# Interface edits in a nanobody against ribosome-binding factor A

The target was ribosome-binding factor A from Blattabacterium, a member of a bacterial protein family that assists maturation of the small ribosomal subunit. The modelled site spanned a helical face, neighbouring strands and the loop between them.

Target sequence: MDSIKNKKISSIFYTEIAEILHQEFNNENREGFLITLTKVCINPDMTFIKGYISIYPFIKENIFKKIRSKSGFYRKLLSKKLRYRVKKIPKLDFRLENSFSRKHLIE

Starting nanobody (VHH) sequence: QLQLVESGGGLVQAGGSLRLSCTASGSGYFMGWFRQGPGKEREFVAVIIVDNGNTYYVDSVKGRFTISRDNAKNTLYLQMNSLKSEDTAVYYCAADRNYNIYNMDYWGKGTRVTVSS

Structure prediction before any mutation:
Amino acid sequence: MDSIKNKKISSIFYTEIAEILHQEFNNENREGFLITLTKVCINPDMTFIKGYISIYPFIKENIFKKIRSKSGFYRKLLSKKLRYRVKKIPKLDFRLENSFSRKHLIE
Amino acid sequence: QLQLVESGGGLVQAGGSLRLSCTASGSGYFMGWFRQGPGKEREFVAVIIVDNGNTYYVDSVKGRFTISRDNAKNTLYLQMNSLKSEDTAVYYCAADRNYNIYNMDYWGKGTRVTVSS
């Protein structure tokens, strides 16, 4: 029961965060990098959510830092989108996706 | 539900050209081509972002392959020039509605391309 509810809540957050990142970064960013949200993880008490980010064609640290610096802004956008669908909006932060070795693609 | 049907695969000599087509019953946010060579994992080839037309390619096909889209017909193309034996693969059309090139939502059944020396 709880795992089904958590999966449903995670799917809602994944979809909305992915759209926010696309509209705020990919749609307006002309630097030739494509930002992908690969998954989200929400802690059990819904105080934190981590978005895992991949950057194509290679990891660029200042792009990642830019995304993280805007996490509070993205949380505000998320709150407006979800105010009537969820009871609590977790604090949002981002991590780089480890399952893709970005150094190998660059090097 | 989005349906994707590839066509245009076949046998071609190295150095030759081939154009793949993918007819879609609708549109995704990202649309692209992937391929799977013999004994290999499926790999990204090219993607187009539907709302702004920006394109992205794997390095091994840059300058040789061109992805394009006919918006009116929901048809995606891959023009493949200067073909090499390592381009031999089943080519898949794919579309996504979650902005994720690493886990595309919809897939065609594929069209085989064989490049002979």

Numbering is sequential along each chain and follows no antibody scheme. Target Tyr14, Thr15, Glu19, His22, Gln23 and Asn26 lay on the helical face, Asn27, Asn29, Gly32 and Phe33 in the loop, and Leu34, Thr36, Thr38, Ser54 and Tyr56 in strands.

All structures and binding changes were computed predictions, not measurements. Each step edited the current lead, initially the starting nanobody, and was compared with it.

## Step 1: p.Asn52Leu and p.Ile101Gln

With p.Asn52Leu and p.Ile101Gln, the nanobody was predicted to bind more weakly. Binder Asn52 had grazed target Asn26 and Asn27, while binder Ile101 had rested against target Leu34 and Tyr56. A polar glutamine may suit that hydrophobic patch poorly, but the variant could not be placed reliably. Neither edit was kept.

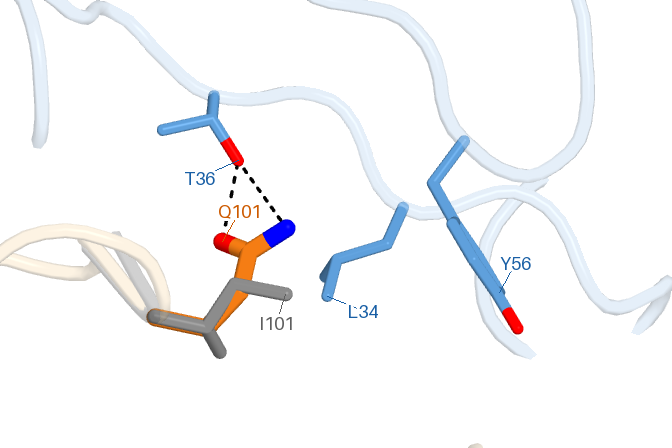
Close-up of p.Ile101Gln, with the old side chain gray, the new one orange, and target Leu34, Thr36 and Tyr56 blue. Throughout, dashed lines are the polar contacts of just the one model drawn; some don't hold up in repeat predictions, and the text doesn't count them.

## Step 2: p.Phe30Met, p.Arg97Gly and p.Asn98Tyr

Combining p.Phe30Met, p.Arg97Gly and p.Asn98Tyr weakened the modelled interaction, so the current lead stood. Binder Phe30 had contacted target His22 and Leu34, binder Asn98 had met target Tyr14, and binder Arg97 had lacked a consistent partner. The new arrangement was uncertain, and no single edit could be blamed.

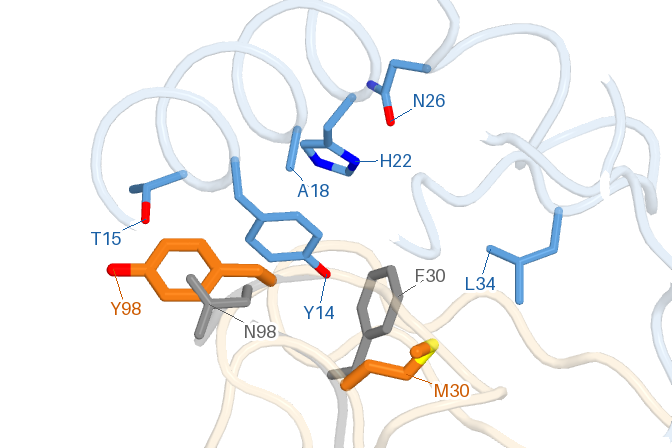
Edits p.Asn98Tyr and p.Phe30Met with target Tyr14, Thr15, His22 and Leu34.

## Step 3: p.Asn52Leu, p.Asn54Asp and p.Tyr56Glu

Together, p.Asn52Leu, p.Asn54Asp and p.Tyr56Glu were predicted to destabilize the complex and were dropped. Binder Asn52 and Asn54 had made little contact, but binder Tyr56 had covered target Gly32, Phe33 and Leu34. Replacing its ring with a carboxylate plausibly sacrificed nonpolar packing, although no dependable pose emerged.

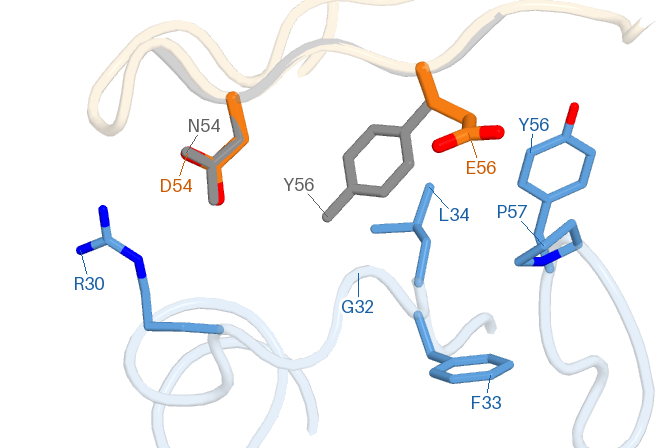
Edits p.Tyr56Glu and p.Asn54Asp overlaid on the earlier pose, with target Gly32, Phe33 and Leu34.

## Step 4: p.Phe30His

On its own, p.Phe30His weakened predicted binding and was set aside. Phenylalanine had lain against target His22 and Leu34, whereas the histidine variant's placement was unclear. A more polar ring may be a poorer neighbour for that leucine.

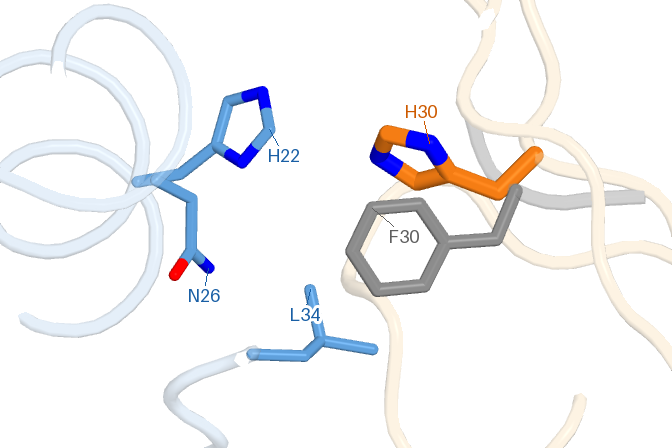
Edit p.Phe30His overlaid on the earlier pose, with target His22, Asn26 and Leu34.

## Step 5: p.Asp51Ser

The p.Asp51Ser variant was predicted to bind more tightly and became the current lead. Aspartate had hydrogen-bonded to target His22, and the smaller, neutral serine bonded to target Asn27 instead. Elsewhere, binder Tyr99 gained a hydrogen bond to target Glu19, and binder Phe30 eased away from target His22. The benefit may have come from this wider adjustment.

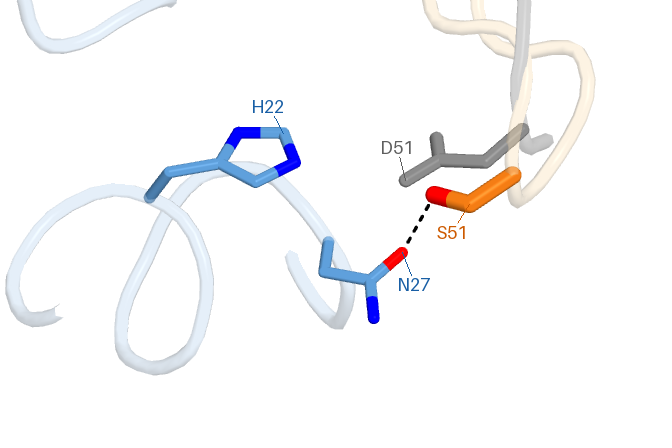
Edit p.Asp51Ser with target His22 and Asn27.

## Step 6: p.Ser51Arg, p.Asn54Tyr and p.Tyr56Phe

After p.Ser51Arg, p.Asn54Tyr and p.Tyr56Phe, the modelled interaction became weaker. Binder Arg51 only brushed target Gln23 and Asn27, losing serine's hydrogen bond. Binder Tyr54 lay against target Asn27 and Asn29 but lacked asparagine's bond to the latter's backbone. Binder Phe56 preserved the ring contacts, and binder Tyr102 reached target His104. The lost polar contacts may have outweighed the added packing, and the edits were discarded.

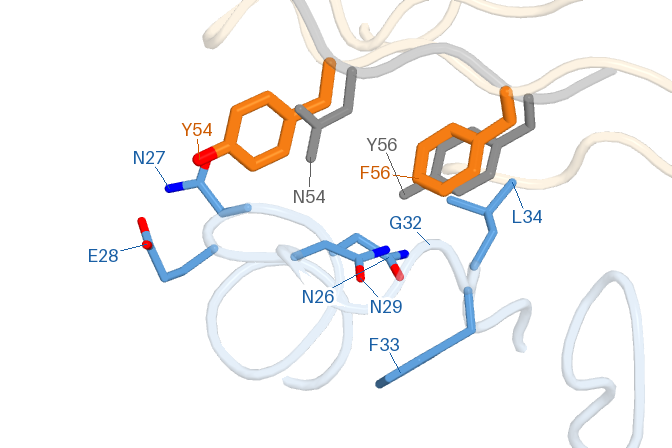
Edits p.Tyr56Phe and p.Asn54Tyr with target Asn27, Asn29, Gly32, Phe33 and Leu34.

## Step 7: p.Tyr29Lys and p.Ile101Leu

The pair p.Tyr29Lys and p.Ile101Leu was predicted to stabilize the complex, and both were carried forward. Binder Tyr29 had no steady partner, whereas lysine formed a salt bridge with target Glu19. Binder Leu101 kept contact with target Tyr56 and exchanged packing against target Leu34 for a backbone hydrogen bond to target Thr36. Binder Tyr56 lost contact with target Phe33, and binder Tyr102 its bond to target Ser54. Charge pairing could explain the gain, but neither edit was tested alone.

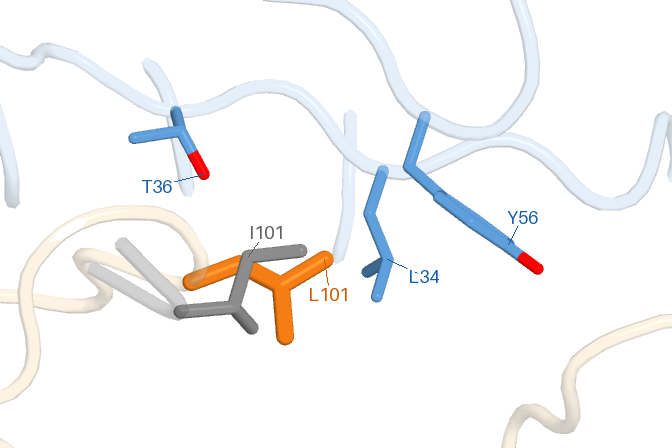
Edit p.Ile101Leu with target Leu34, Thr36 and Tyr56.

## Step 8: p.Tyr56Val and p.Asn98Ser

Predicted binding weakened with p.Tyr56Val and p.Asn98Ser, leaving the current lead in place. Binder Val56 still touched target Gly32 and Leu34 and added target Tyr56. Binder Ser98 stayed against target Tyr14 but lost asparagine's packing and hydrogen bond with target Thr15. Either smaller side chain may have covered its patch less fully.

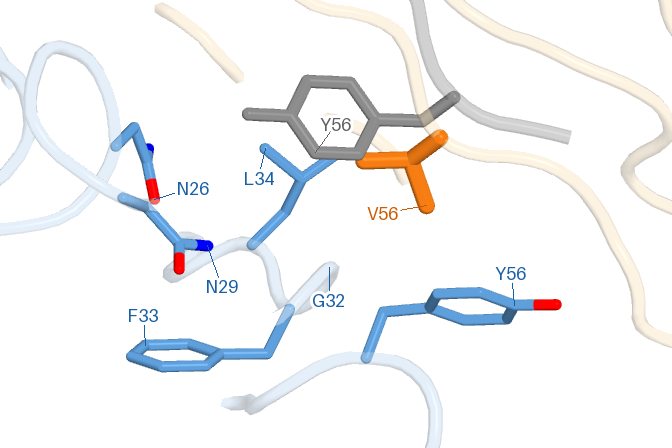
Edit p.Tyr56Val with target Gly32, Leu34 and Tyr56.

## Step 9: p.Asn100Gly and p.Leu101Ile

With p.Asn100Gly and p.Leu101Ile, the modelled interaction became far weaker, and neither was retained. Binder Asn100 had hydrogen-bonded to target Tyr14 and leaned on target Thr36, to which binder Leu101 had made a backbone bond. The new contacts could not be assigned. Since isoleucine had been accommodated earlier, suspicion fell on glycine, which removes the amide and loosens the backbone.

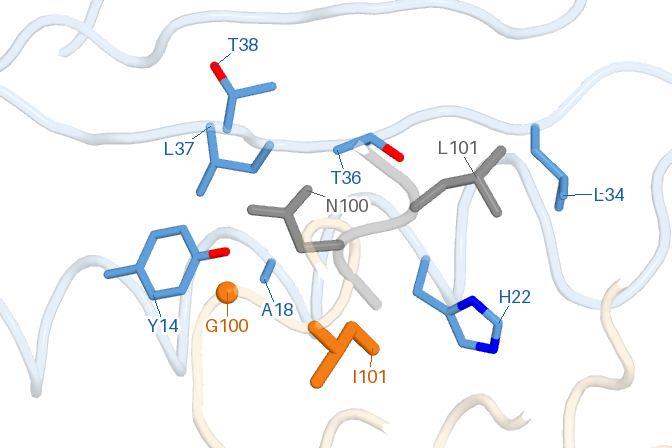
Edits p.Leu101Ile and p.Asn100Gly overlaid on the earlier pose, with target Tyr14, Leu34 and Thr36.

## Step 10: p.Ile49Asn

The single edit p.Ile49Asn was predicted to destabilize the complex greatly and was rejected. Isoleucine had packed against target His22, and the variant had no reliable pose. Its branched hydrocarbon may also support the nanobody's binding loops in a way that a polar amide cannot.

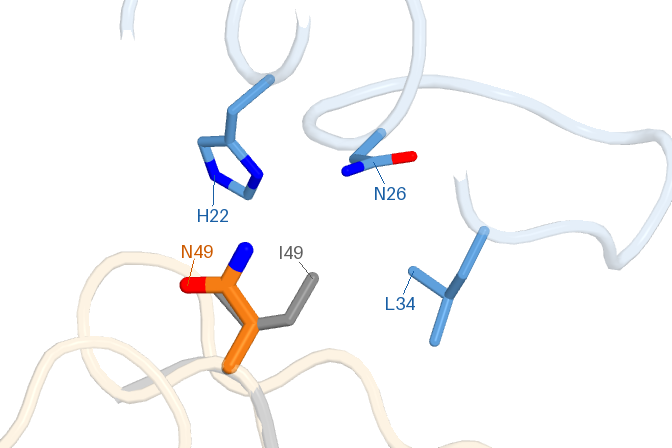
Edit p.Ile49Asn overlaid on the earlier pose, with target His22, Asn26 and Leu34.

## Step 11: p.Ile49Asn, p.Tyr56Met and p.Asn100Tyr

A variant carrying p.Ile49Asn, p.Tyr56Met and p.Asn100Tyr was predicted to bind much more weakly and was dropped. The replaced residues had engaged target His22, Gly32, Leu34, Tyr14 and Thr36, but their successors could not be located confidently. Because p.Ile49Asn was damaging alone, little could be inferred about its companions.

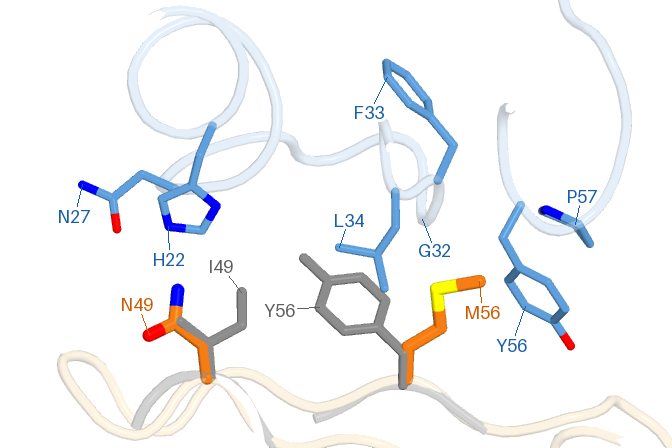
Edits p.Tyr56Met and p.Ile49Asn overlaid on the earlier pose, with target His22, Gly32 and Leu34.

## Step 12: p.Phe30Met, p.Ser51Asp and p.Leu101Ile

Combining p.Phe30Met, p.Ser51Asp and p.Leu101Ile strengthened the modelled interaction, and all three entered the current lead. Binder Met30, like the phenylalanine before it, made only glancing contact. Binder Asp51 hydrogen-bonded to target His22, where serine had by then merely grazed target Asn27. Binder Ile101 traded the backbone bond for renewed packing against target Leu34.

Binder Asn54 and Tyr102 gained bonds to the target's Asn26 backbone and Ser54, respectively, while binder Ile49 left target His22 and binder Asn98 lost its bond to target Thr15. Two edits restored starting residues, suggesting that their value may depend on context, though none was isolated here.

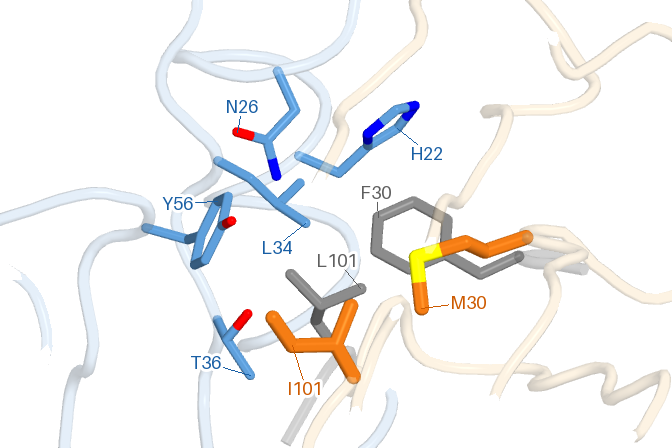
Edits p.Leu101Ile and p.Phe30Met with target His22, Leu34, Thr36 and Tyr56.

## Step 13: p.Asp51Ser and p.Ile101Pro

Introducing p.Asp51Ser and p.Ile101Pro left predicted binding essentially unchanged, and the current lead stayed. Hydrogen bonds from binder positions 51 and 54 to target His22 and Asn26 disappeared. Proline contacted target Leu34 and Thr36 instead of Leu34 and Tyr56, and binder Met30 settled against target Leu34. The new packing may have offset the losses.

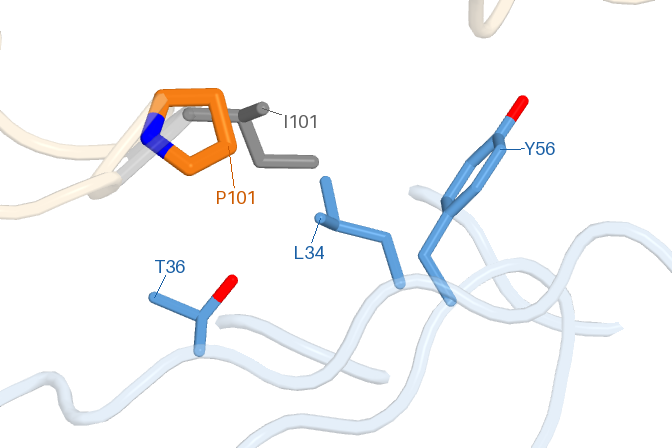
Edit p.Ile101Pro with target Leu34, Thr36 and Tyr56.

## Step 14: p.Asn52Leu, p.Tyr99Phe and p.Tyr102Lys

Together, p.Asn52Leu, p.Tyr99Phe and p.Tyr102Lys were predicted to destabilize the complex severely and were discarded. Each new residue still touched the target but gave up hydrogen bonding: leucine to target Asn26 and Asn27, phenylalanine to target Glu19, and lysine to target Ser54. Lysine also lost contact with target Thr36. Packing apparently could not replace the amide and hydroxyl groups, though their separate contributions were unresolved.

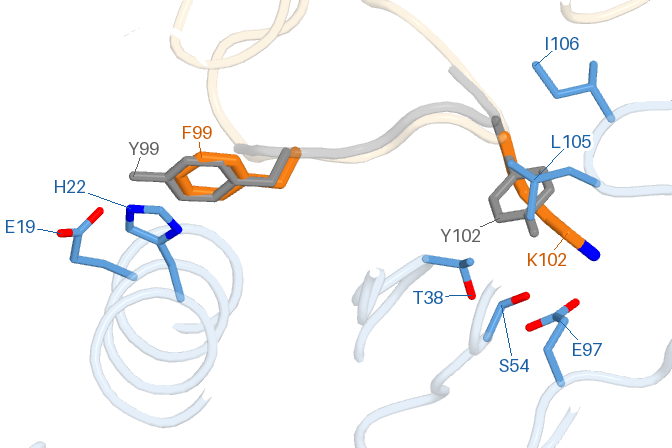
Edits p.Tyr102Lys and p.Tyr99Phe with target Glu19, His22, Thr38 and Ser54.

## Step 15: p.Val47Ile, p.Asp51Leu and p.Asn52His

The modelled interaction weakened with p.Val47Ile, p.Asp51Leu and p.Asn52His, so none was kept. Binder position 47 still only skimmed target Leu34. Leucine lost aspartate's bond to target His22, while histidine bonded to target Asn27 but lacked asparagine's bonds to the target backbone. These losses probably outweighed binder Ile49's return to target His22.

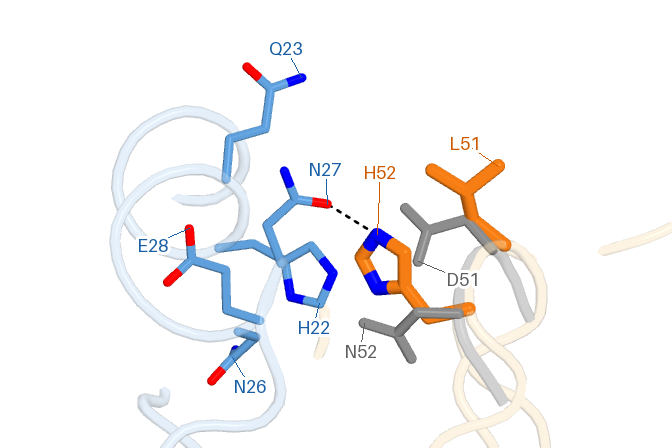
Edits p.Asn52His and p.Asp51Leu with target His22, Asn26 and Asn27.

## Step 16: p.Asn98Tyr

With p.Asn98Tyr alone, the nanobody was predicted to bind far more weakly, and the current lead stood. Tyrosine kept contact with target Tyr14 and added target Thr15. However, binder Tyr99 and Ile101 lost packing against target Glu19 and Leu34, respectively, suggesting that the bulky ring disturbed the rest of its loop.

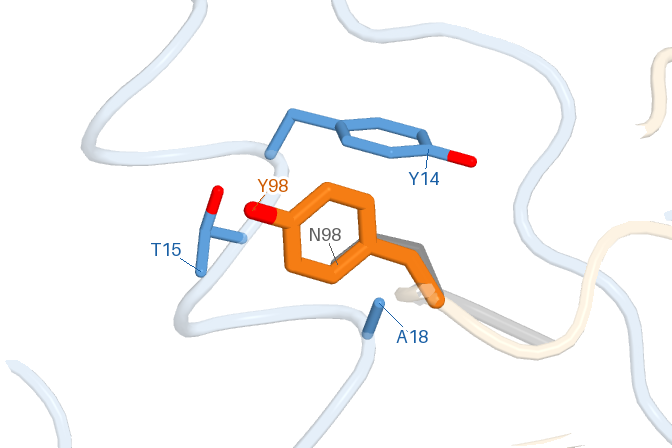
Edit p.Asn98Tyr with target Tyr14, Thr15 and Ala18.

## Step 17: p.Asn52Leu and p.Asn100Asp

The pair p.Asn52Leu and p.Asn100Asp sharply weakened predicted binding and was not adopted. Leucine again replaced hydrogen bonds to target Asn26 and Asn27 with simple packing. Aspartate stayed against target Thr36 but lost the bond to target Tyr14, perhaps because it lacks asparagine's donor group. The backbone bond between binder Tyr57 and target Tyr56 also vanished.

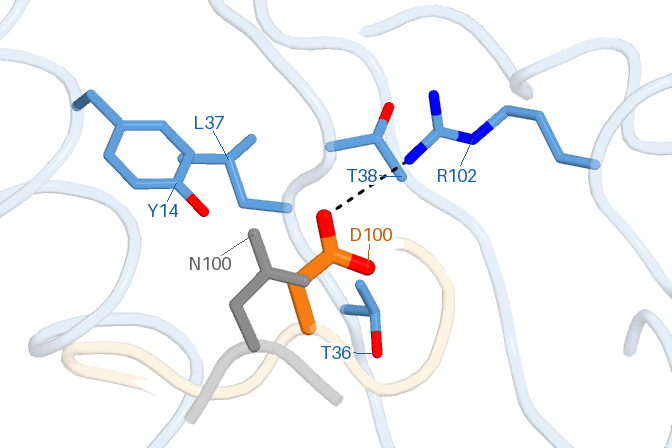
Edit p.Asn100Asp with target Tyr14 and Thr36.

## Step 18: p.Asp51Ser and p.Asn98His

Introducing p.Asp51Ser and p.Asn98His was predicted to destabilize the complex, and neither was kept. Serine lost the hydrogen bond to target His22, while histidine retained target Tyr14 and gained packing and a bond with target Thr15. These opposing changes did not clearly explain the result.

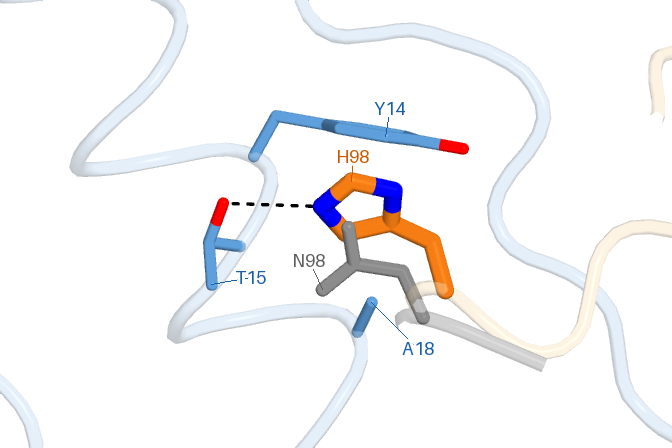
Edit p.Asn98His with target Tyr14, Thr15 and Ala18.

## The design carrying p.Tyr29Lys and p.Phe30Met

The best design came from step 12 and was predicted to bind far more tightly than the start, with moderate confidence in its interface. Only p.Tyr29Lys and p.Phe30Met distinguished them, because binder positions 51 and 101 had reverted.

Final sequence: QLQLVESGGGLVQAGGSLRLSCTASGSGKMMGWFRQGPGKEREFVAVIIVDNGNTYYVDSVKGRFTISRDNAKNTLYLQMNSLKSEDTAVYYCAADRNYNIYNMDYWGKGTRVTVSS

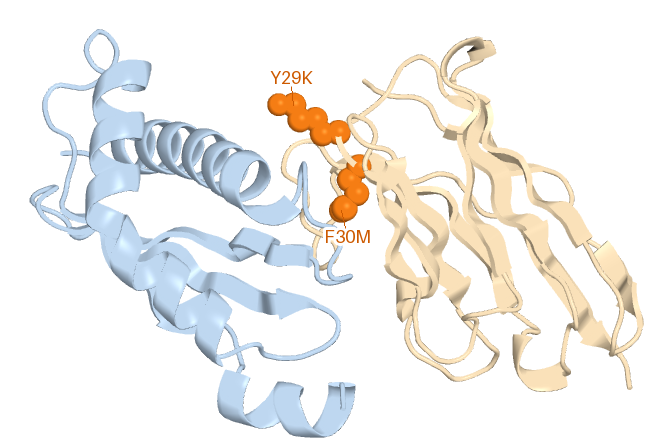
The whole final complex, with the target pale blue, the binder pale orange, and the p.Tyr29Lys and p.Phe30Met side chains as orange spheres.

## What this target wants from a binder

Along the target helix, the predictions favored polar partners: binder Lys29 and Tyr99 for target Glu19, and compact binder Asn98 and Asn100 beside target Tyr14. Near the helix end, they favored an amide at binder position 52 for target Asn26 and Asn27, and a small polar residue at binder position 51, either aspartate or serine depending on context.

Around target Leu34, they favored nonpolar cover from an aromatic ring at binder position 56 and an aliphatic residue at 101, where leucine and proline also appeared tolerable alongside other edits. Binder Met30 was favored in combination with Lys29, and hydrophobic Ile49 seemed worth preserving. On the strands, binder Tyr102 supplied a ring and hydroxyl for target Thr36, Thr38 and Ser54, while binder Phe44 and Tyr57, never edited, engaged target Tyr56.

Single edits argued most directly against asparagine at binder position 49, tyrosine at 98 and histidine at 30. Less directly, the predictions for combined edits discouraged replacing the hydrogen-bonding side chains at binder positions 52, 99, 100 and 102, even with residues that still touched the target.